# Side-chain replacements in a nanobody designed against cytidine deaminase

The target is cytidine deaminase from Tissierellia.

Target sequence: MKKLVVAAIDARKNSYAPISGFKVGAAILADTGEIFSGVNVEITSFSPTICAERNAIFSMFTTGERNYSAIAVCGSSPDTFPCGVCRQVIYETSPECEVLIVNSLSDIESYRIQDLLPHGFRLEE

Starting nanobody (VHH), numbered sequentially along the chain: QVQLQESGGGLVQAGGSLRLSCAASGGTSRIKTMAWFRQAPGKAREFAAGIYVLFGETDYEDSVKGRFTISRDNAKNTMYLQMNSLKPEDTAVYYCAAATKLSIGIYKQEEKYDYWGKGTQVTVSS

Structure prediction before any mutation:
């Protein structure tokens, strides 16, 4: 748990948010025990902007890993939750994922992804 | 409404062992941290052992470390405290507690815990 939370906090330092100034770091815990970090990258044309959560998940996918059980998100302010796009991505790639909202080292909220995306959509297999 | 029910307390001779159980029910998916607190006669209630529900990492008060082992069965929503090499100073009411939030270190302050059991008496005779 500590490594995951610290990784999200440390990643935030490298956030690229020249428009909003709102920095977000994220980290995921793969089932292998490996941690993948991500940061938000804001682009002036808006649509290409990448959230920290997706950045971290895609970094893991690039290595060939597919399974993770937890994600930590650390924003510039308390109660920084994943956006709706990121909630959908987390739900589809890890439907039982634990989402940690890192407000401080002593105040971490924890949610199941199902609680953040009630009635979430997935294609049946 | 999370509900916590302790069991397994009793009278045991010094050097003996007991295993406490804490069954959780009602909204248990919100429980992120669980702990055992104990209150000796005439003393404040104090942290003994704690566990993260998801991550399984544990922490112990120094005086019980190496003698007590906290564990959890996720399928049964039940936390355990295996108490070995018991001493008369371990005599206390043991409380199960649960929190809906996390910290880097397991919370040791009782005000951080949202739900409490009624307690179970452990008496260690010399």
């Amino acid at each position: 748990m500590k490594k995951l939370v610290v990784a999200a906090i440390d990643a935030r330092k490298n956030s690229y948010a020249p428009i909003s100034g709102f920095k977000v770091g994220a980290a995921i815990l793969a089932d292998t025990g490996e941690i993948f970090s991500g940061v938000n990258v804001e682009i002036t044309s808006f649509s290409p902007t990448i959230c920290a959560e997706r950045n971290a998940i895609f970094s893991m996918f690039t290595t060939g890993e597919r399974n993770y059980s937890a994600i930590a998100v650390c924003g510039s302010s308390p109660d920084t939750f994943p956006c709706g796009v990121c909630r959908q991505v987390i739900y589809e790639t890890s439907p039982e994922c634990e989402v940690l909202i890192v407000n401080s080292l002593s105040d971490i909220e924890s949610y199941r992804i199902q609680d953040l995306l009630p009635h979430g959509f997935r294609l049946e297999e | 409404q999370v509900q916590l029910q302790e069991s397994g307390g009793g009278l045991v001779q010094a050097g003996g062992s007991l295993r406490l159980s804490c069954a959780a029910s009602g909204g248990t998916s919100r429980i992120k941290t669980m702990a055992w607190f104990r209150q000796a006669p005439g003393k404040a209630r104090e942290f003994a052992a704690g566990i993260y529900v998801l991550f399984g990492e544990t922490d112990y008060e120094d005086s019980v470390k190496g003698r007590f082992t906290i564990s959890r069965d996720n399928a049964k929503n039940t936390m355990y405290l295996q108490m070995n090499s018991l001493k008369p100073e371990d005599t206390a009411v043991y409380y199960c507690a649960a929190a809906t939030k996390l910290s880097i270190g397991i919370y040791k302050q009782e005000e951080k815990y949202d739900y409490w059991g009624k307690g179970t008496q452990v008496t260690v005779s010399s």

All structures and outcomes here are computed predictions, with no measurements behind them.

## CDR2 and CDR3 along the target's strands

Variant 1 introduces p.Phe55Arg, p.Ser103Leu and p.Tyr107Asn into the binder and ranks worse than the starting design, which remains the incumbent. In that design, Phe55 of CDR2 lies against target Met1, Ala70 and Leu100. In CDR3, Ser103 hydrogen-bonds to the backbone of target Leu105 and touches target Ser106, whose backbone bonds to binder Tyr107. The variant cannot be placed reliably on the target. Arginine plausibly suits the nonpolar patch poorly, but its effect cannot be separated from the others.

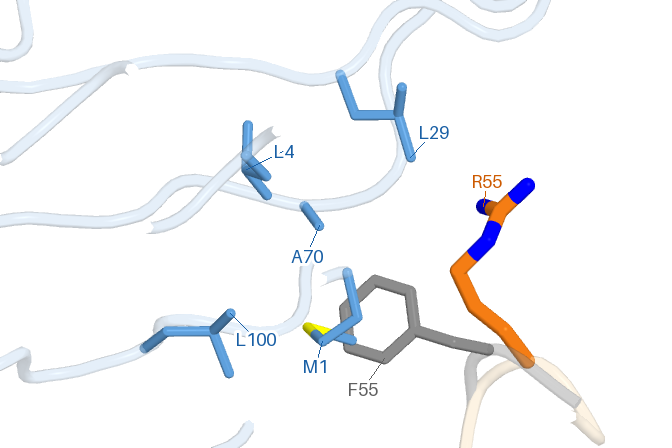
The p.Phe55Arg site, with the old side chain in gray, the new one in orange, and target Met1, Leu4, Leu29, Ala70 and Leu100 in blue. Dashes in these pictures mark polar contacts in a single prediction; the text goes by what most predictions agree on, which may be fewer bonds.

Variant 2, p.Ser103Tyr alone, underperforms in silico and is set aside. No dependable binding geometry emerges to show what becomes of the serine's contacts with target Leu105 and Ser106. A position so close to the target backbone may lack room for an aromatic ring.

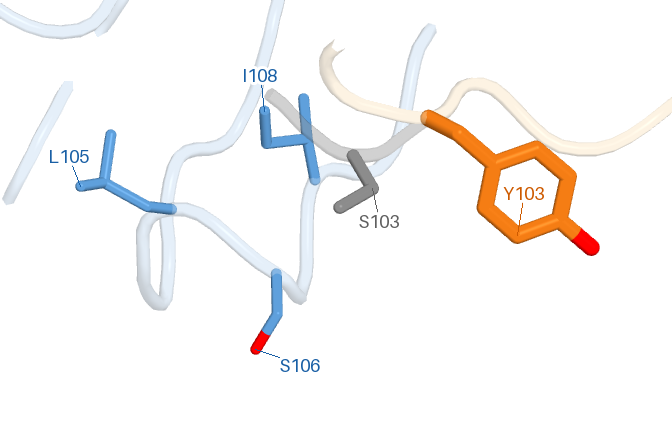
The p.Ser103Tyr site beside target Leu105, Ser106 and Ile108.

Variant 3 pairs p.Leu102Tyr with p.Gly105Asp and ranks better, becoming the incumbent. Binder Leu102 touches only target Ile108, with which it also shares a main-chain hydrogen bond. Tyrosine keeps both interactions and extends to target Met1, Leu100 and Ser110. Binder Asp105 rests against target Leu105 and Ser106, whereas the glycine has no lasting contact. Broader coverage of the target probably explains the gain, although neither replacement is tested alone.

The surrounding contacts also shift. Binder Leu54 takes over target Leu100 from binder Phe55, which now meets target Leu29, and binder Lys112 replaces Tyr107 in bonding to the backbone of target Ser106.

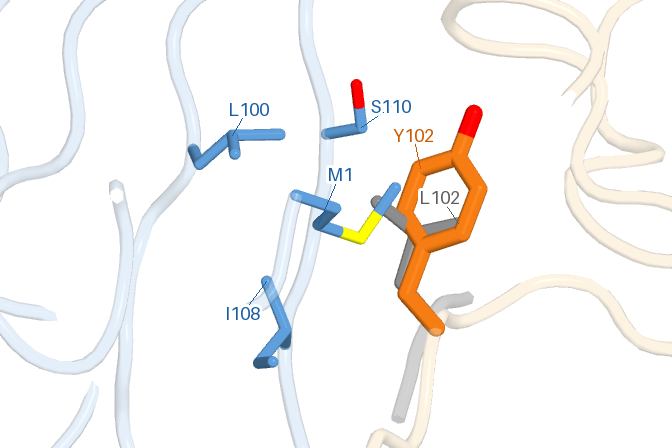
The p.Leu102Tyr site with target Met1, Leu100, Ile108 and Ser110.

With p.Leu54Phe, variant 4, predicted affinity rises, and the replacement is carried forward. The leucine contacts target Met1, Glu98 and Leu100, while the phenylalanine lies against the target's strand residues Ser69 and Glu98. Binder Phe55 returns from target Leu29 to Leu100, suggesting that the adjacent rings share this surface more effectively. The gain comes even though binder Lys101 loses its salt bridge to target Glu109.

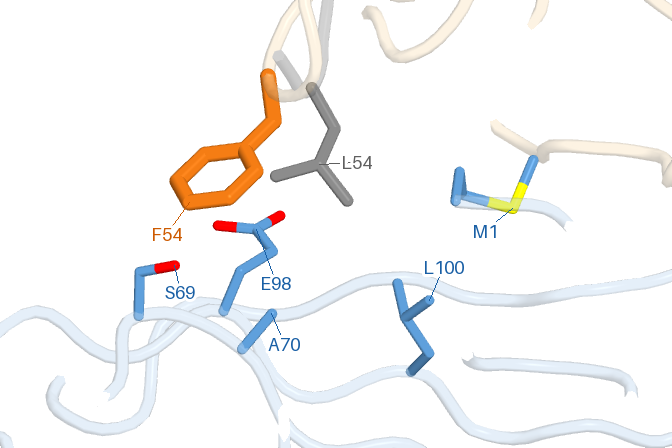
The p.Leu54Phe site with target Met1, Ser69, Ala70, Glu98 and Leu100.

## Around the target's N-terminal helix and Leu105–Ser106 loop

Variant 5 carries p.Ile104Trp, which is predicted to be severely damaging and is not kept. Binder Ile104 nestles against Lys2 and Val5 of the target helix and against target Leu105, to which it is also hydrogen-bonded through the main chain. Tryptophan preserves all of this and adds target Val6, while binder Phe54 gains target Ala70. The contacts therefore do not explain the result. Strain from the bulky indole is one possibility, and touching more of the target evidently does not ensure a better rank.

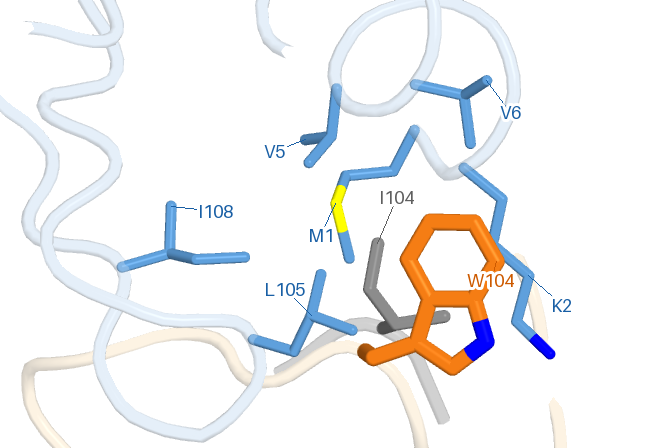
The p.Ile104Trp site with target Lys2, Val5, Val6 and Leu105.

Variant 6 combines p.Tyr102Arg and p.Tyr107Arg and ranks far worse than the incumbent. In the incumbent's model, Tyr102 covers target Met1, Leu100, Ile108 and Ser110, and Tyr107 again shows its hydrogen bond to the backbone of target Ser106. The variant yields no trustworthy complex. Placing a charge on the largely nonpolar surface beneath Tyr102 is a likely cost, though the other arginine may contribute.

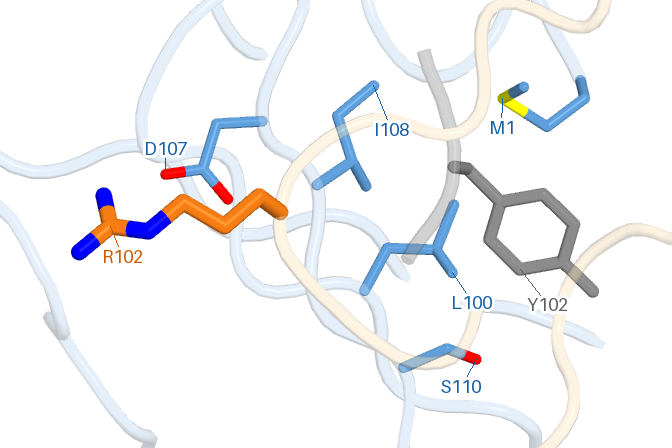
The p.Tyr102Arg site, overlaid on the earlier design's pose, with target Met1, Leu100, Ile108 and Ser110.

In variant 7, p.Ser103Leu by itself is expected to hurt, so serine stays. The serine touches target Ser106, but leucine finds no stable partner. Next to it, binder Tyr102 gains a hydrogen bond to target Glu98 while losing both its packing and its main-chain bond with target Ile108. Binder Lys32 also parts from target Ser110. As with tyrosine at position 103, the larger side chain seems hard to accommodate, here apparently pushing CDR3 away from the target strand.

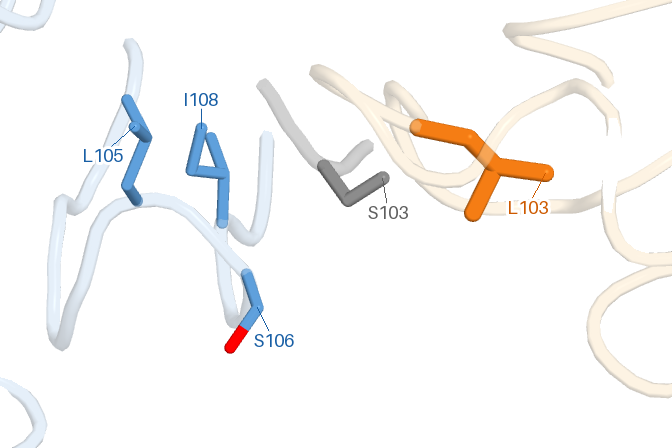
The p.Ser103Leu site with target Leu105, Ser106 and Ile108.

Variant 8, bearing p.Tyr52Glu and p.Ser103Ile, underperforms by a wide margin in silico. The incumbent's Tyr52 leans on target Met1 and its Ser103 on target Ser106, but the variant's placement is too uncertain to assign new contacts. The result fits a preference for a small residue at binder position 103. Exchanging a ring for a carboxylate beside the methionine could also be costly.

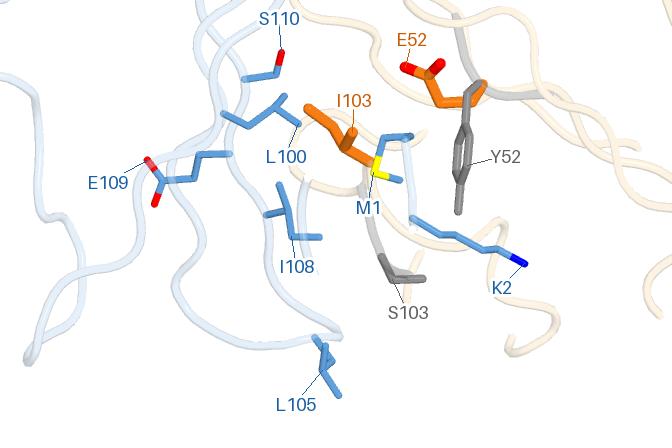
The p.Ser103Ile and p.Tyr52Glu sites, overlaid on the earlier design's pose, with target residues including Met1, Lys2, Leu105 and Ile108.

Variant 9 brings together p.Tyr52Pro, p.Phe55Trp and p.Ile104Asp, and predicted affinity falls steeply. No credible bound arrangement is found. In the incumbent, Tyr52 meets target Met1, Phe55 meets target Met1, Ala70 and Leu100, and Ile104 meets target Lys2, Val5 and Leu105. Proline could distort CDR2, tryptophan could crowd its site, and aspartate would bring charge to a nonpolar contact, so no single cause can be assigned.

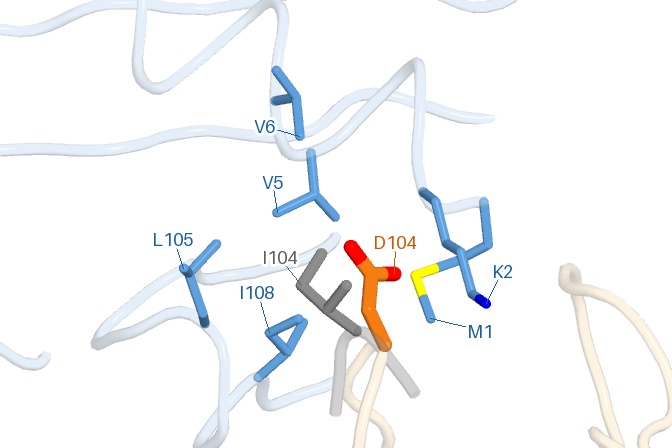
The p.Ile104Asp site, overlaid on the earlier design's pose, with target Met1, Lys2, Val5 and Leu105.

The single replacement p.Ile104Lys, variant 10, ranks far worse. The isoleucine's fit against the target helix and Leu105 gives way to a complex that cannot be modelled with confidence. Lysine would put a positive charge near target Lys2 and the hydrophobic Val5 and Leu105. Taken with the tryptophan result, this suggests that the site selects for both nonpolar character and shape.

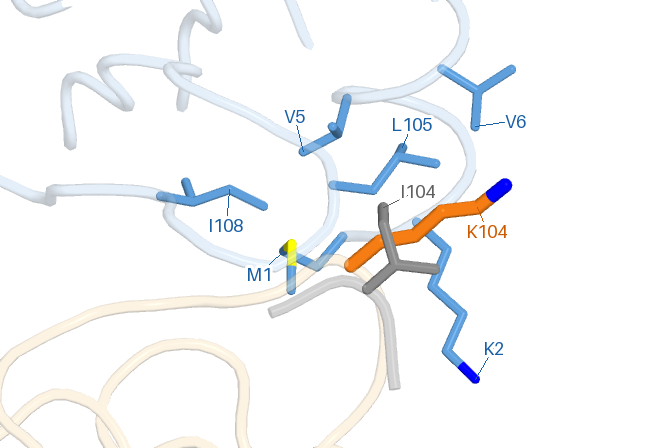
The p.Ile104Lys site, overlaid on the earlier design's pose, with target Lys2, Val5, Leu105 and Ile108.

## Polar contacts and the CDR2 aromatic cluster

Variant 11 contains p.Glu57Ile and p.Lys101Val, a pair predicted to be highly damaging, which leaves variant 4 as the incumbent. Binder Glu57 touches target Met1 and hydrogen-bonds to its backbone. Binder Lys101 lies along target Asp107 and Glu109, forming a salt bridge with the former. The variant has no well-defined binding mode. Neither aliphatic side chain can supply those polar interactions, which probably contributes to the loss.

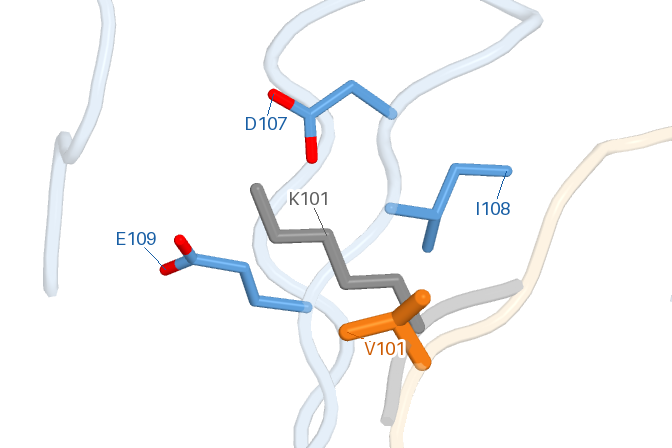
The p.Lys101Val site with target Asp107, Ile108 and Glu109.

Variant 12 introduces p.Tyr52Phe, p.Ile106Arg and p.Gln109Ser and outperforms the incumbent in silico, so all three are carried forward. Binder Phe52 maintains the contact with target Met1 without the tyrosine hydroxyl. Binder Arg106 reaches target Ser106, whereas the isoleucine has no persistent partner, and binder position 109 stays unengaged with either residue. Binder Asp105, lying against target Ser106, gains a hydrogen bond to its backbone. A closer fit to this target loop may underlie the improvement, but the individual contributions are unresolved.

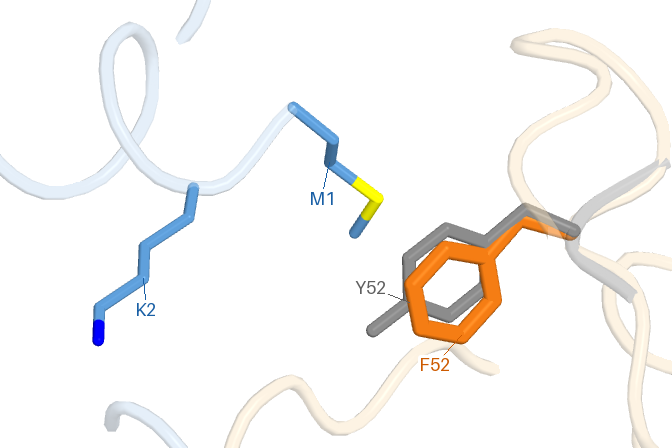
The p.Tyr52Phe site with target Met1 and Lys2.

Variant 13, p.Glu57Val, ranks worse than the new incumbent. The glutamate's packing and hydrogen bond with target Met1 both disappear, as might be expected of a shorter, nonpolar side chain. Binder Ser103 gains a hydrogen bond to the backbone of target Ser106, apparently without making up the difference. Because this replacement stands alone, it supports a role for Glu57 in holding the target's N-terminus.

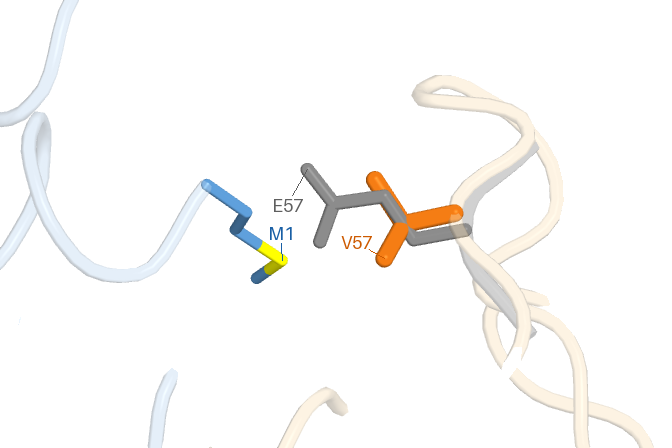
The p.Glu57Val site with target Met1.

In variant 14, p.Phe54Tyr, p.Glu57Gly and p.Lys112Glu together are expected to hurt greatly. Binder Tyr54 fails to retain the phenylalanine's contacts with target Ser69 and Glu98, and Gly57 gives up target Met1. Binder Glu112 only grazes target Ser106, where lysine forms a hydrogen bond to the backbone, and a carboxylate cannot act as a donor in the way lysine can. Binder Phe55 also loses a contact that it makes with target Leu4 in the incumbent. The penalty may reflect these losses accumulating across both binder loops.

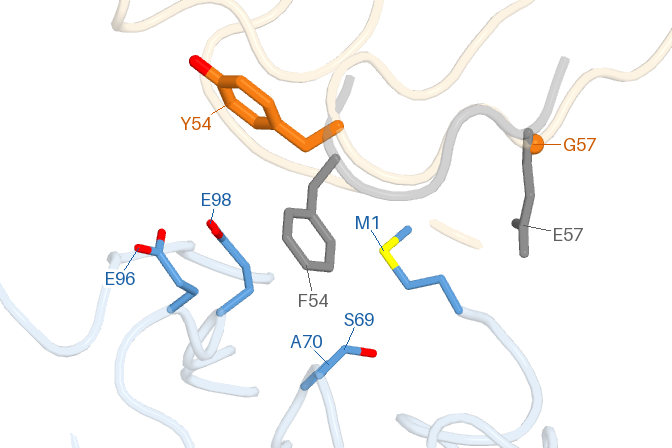
The p.Phe54Tyr and p.Glu57Gly sites with target Met1, Ser69, Ala70, Glu96 and Glu98.

Variant 15 combines p.Phe55Tyr, p.Asp105Tyr and p.Lys112Glu, and predicted affinity falls sharply. The incumbent's Phe55 sits among target Met1, Leu4, Ala70 and Leu100, while its Asp105 and Lys112 bond to the backbone of target Ser106. With no reliable model of the new complex, the explanation is tentative: a hydroxyl may be unwelcome in the nonpolar patch, and the other replacements may undo the bonds to the loop.

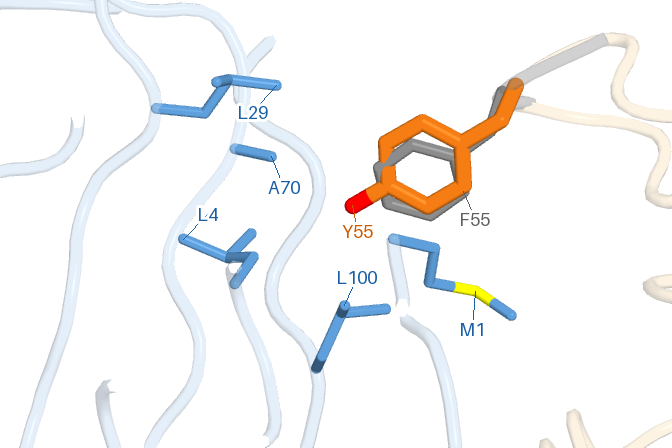
The p.Phe55Tyr site with target Met1, Leu4, Leu29, Ala70 and Leu100.

## CDR3 against the target helix

Variant 16, with p.Ile104Val and p.Ser109Pro, ranks far worse and is not adopted. Valine retains the isoleucine's contacts with target Met1, Lys2 and Leu105, including the main-chain bond, but exchanges target Val5 for Ile108. Neither serine nor proline at binder position 109 engages the target consistently. The shorter reach toward the helix may matter, or proline may restrict the shape of CDR3, and this variant cannot distinguish the two.

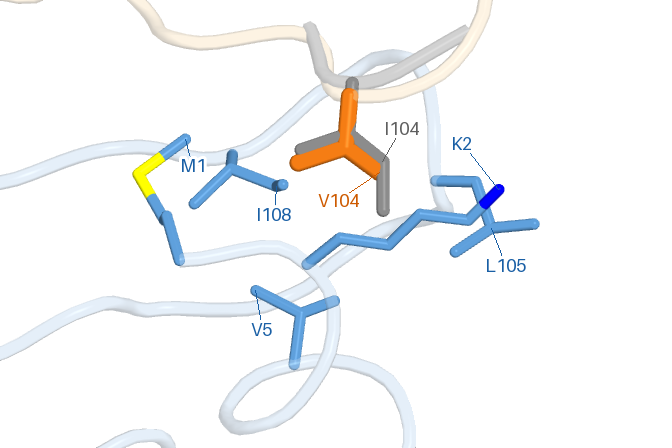
The p.Ile104Val site with target Met1, Lys2, Val5, Leu105 and Ile108.

## The interface as a whole

The best design overall is variant 12, which carries p.Tyr52Phe, p.Leu54Phe, p.Leu102Tyr, p.Gly105Asp, p.Ile106Arg and p.Gln109Ser. It ranks far better than the starting design, and its interface is predicted with moderate confidence.

Final sequence: QVQLQESGGGLVQAGGSLRLSCAASGGTSRIKTMAWFRQAPGKAREFAAGIFVFFGETDYEDSVKGRFTISRDNAKNTMYLQMNSLKPEDTAVYYCAAATKYSIDRYKSEEKYDYWGKGTQVTVSS

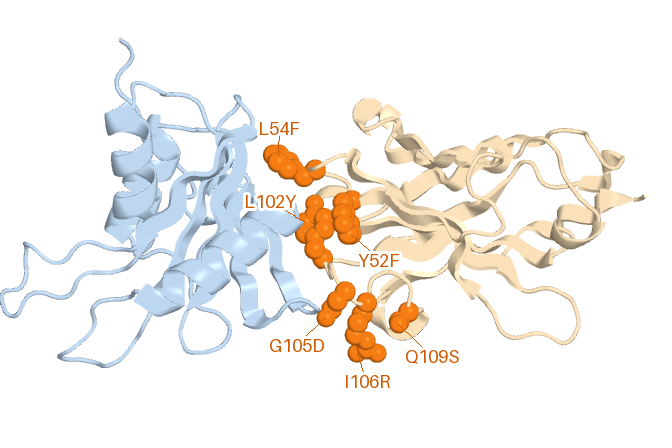
The whole final complex, with the target in pale blue, the binder in pale orange, and side chains that differ from the start as orange spheres.

The predictions favor a binder that covers target Met1, Leu100 and the adjoining strand surface with aromatic rings: phenylalanine at binder positions 52, 54 and 55, and tyrosine at 102. Of these, only Phe54 has its benefit shown in isolation. Against the target helix, binder position 104 does best with the medium-sized, nonpolar isoleucine. Main-chain hydrogen bonds from binder residues 102 and 104 to target Ile108 and Leu105 appear to anchor CDR3, with a small serine preferred between them.

Around this core, the favored design is polar. Binder Glu57 holds target Met1, binder Lys32 and Lys101 pair with target Glu98 and Asp107, and binder Asp105, Arg106 and Lys112 gather at target Ser106.

The predictions argue most directly against bulk at binder position 103, tryptophan or lysine at 104, and valine in place of Glu57. They also disfavor charges at the aromatic positions, hydroxyls on Phe54 or Phe55, and removal or reversal of the charges on Lys101 and Lys112, although that evidence comes only from combined replacements.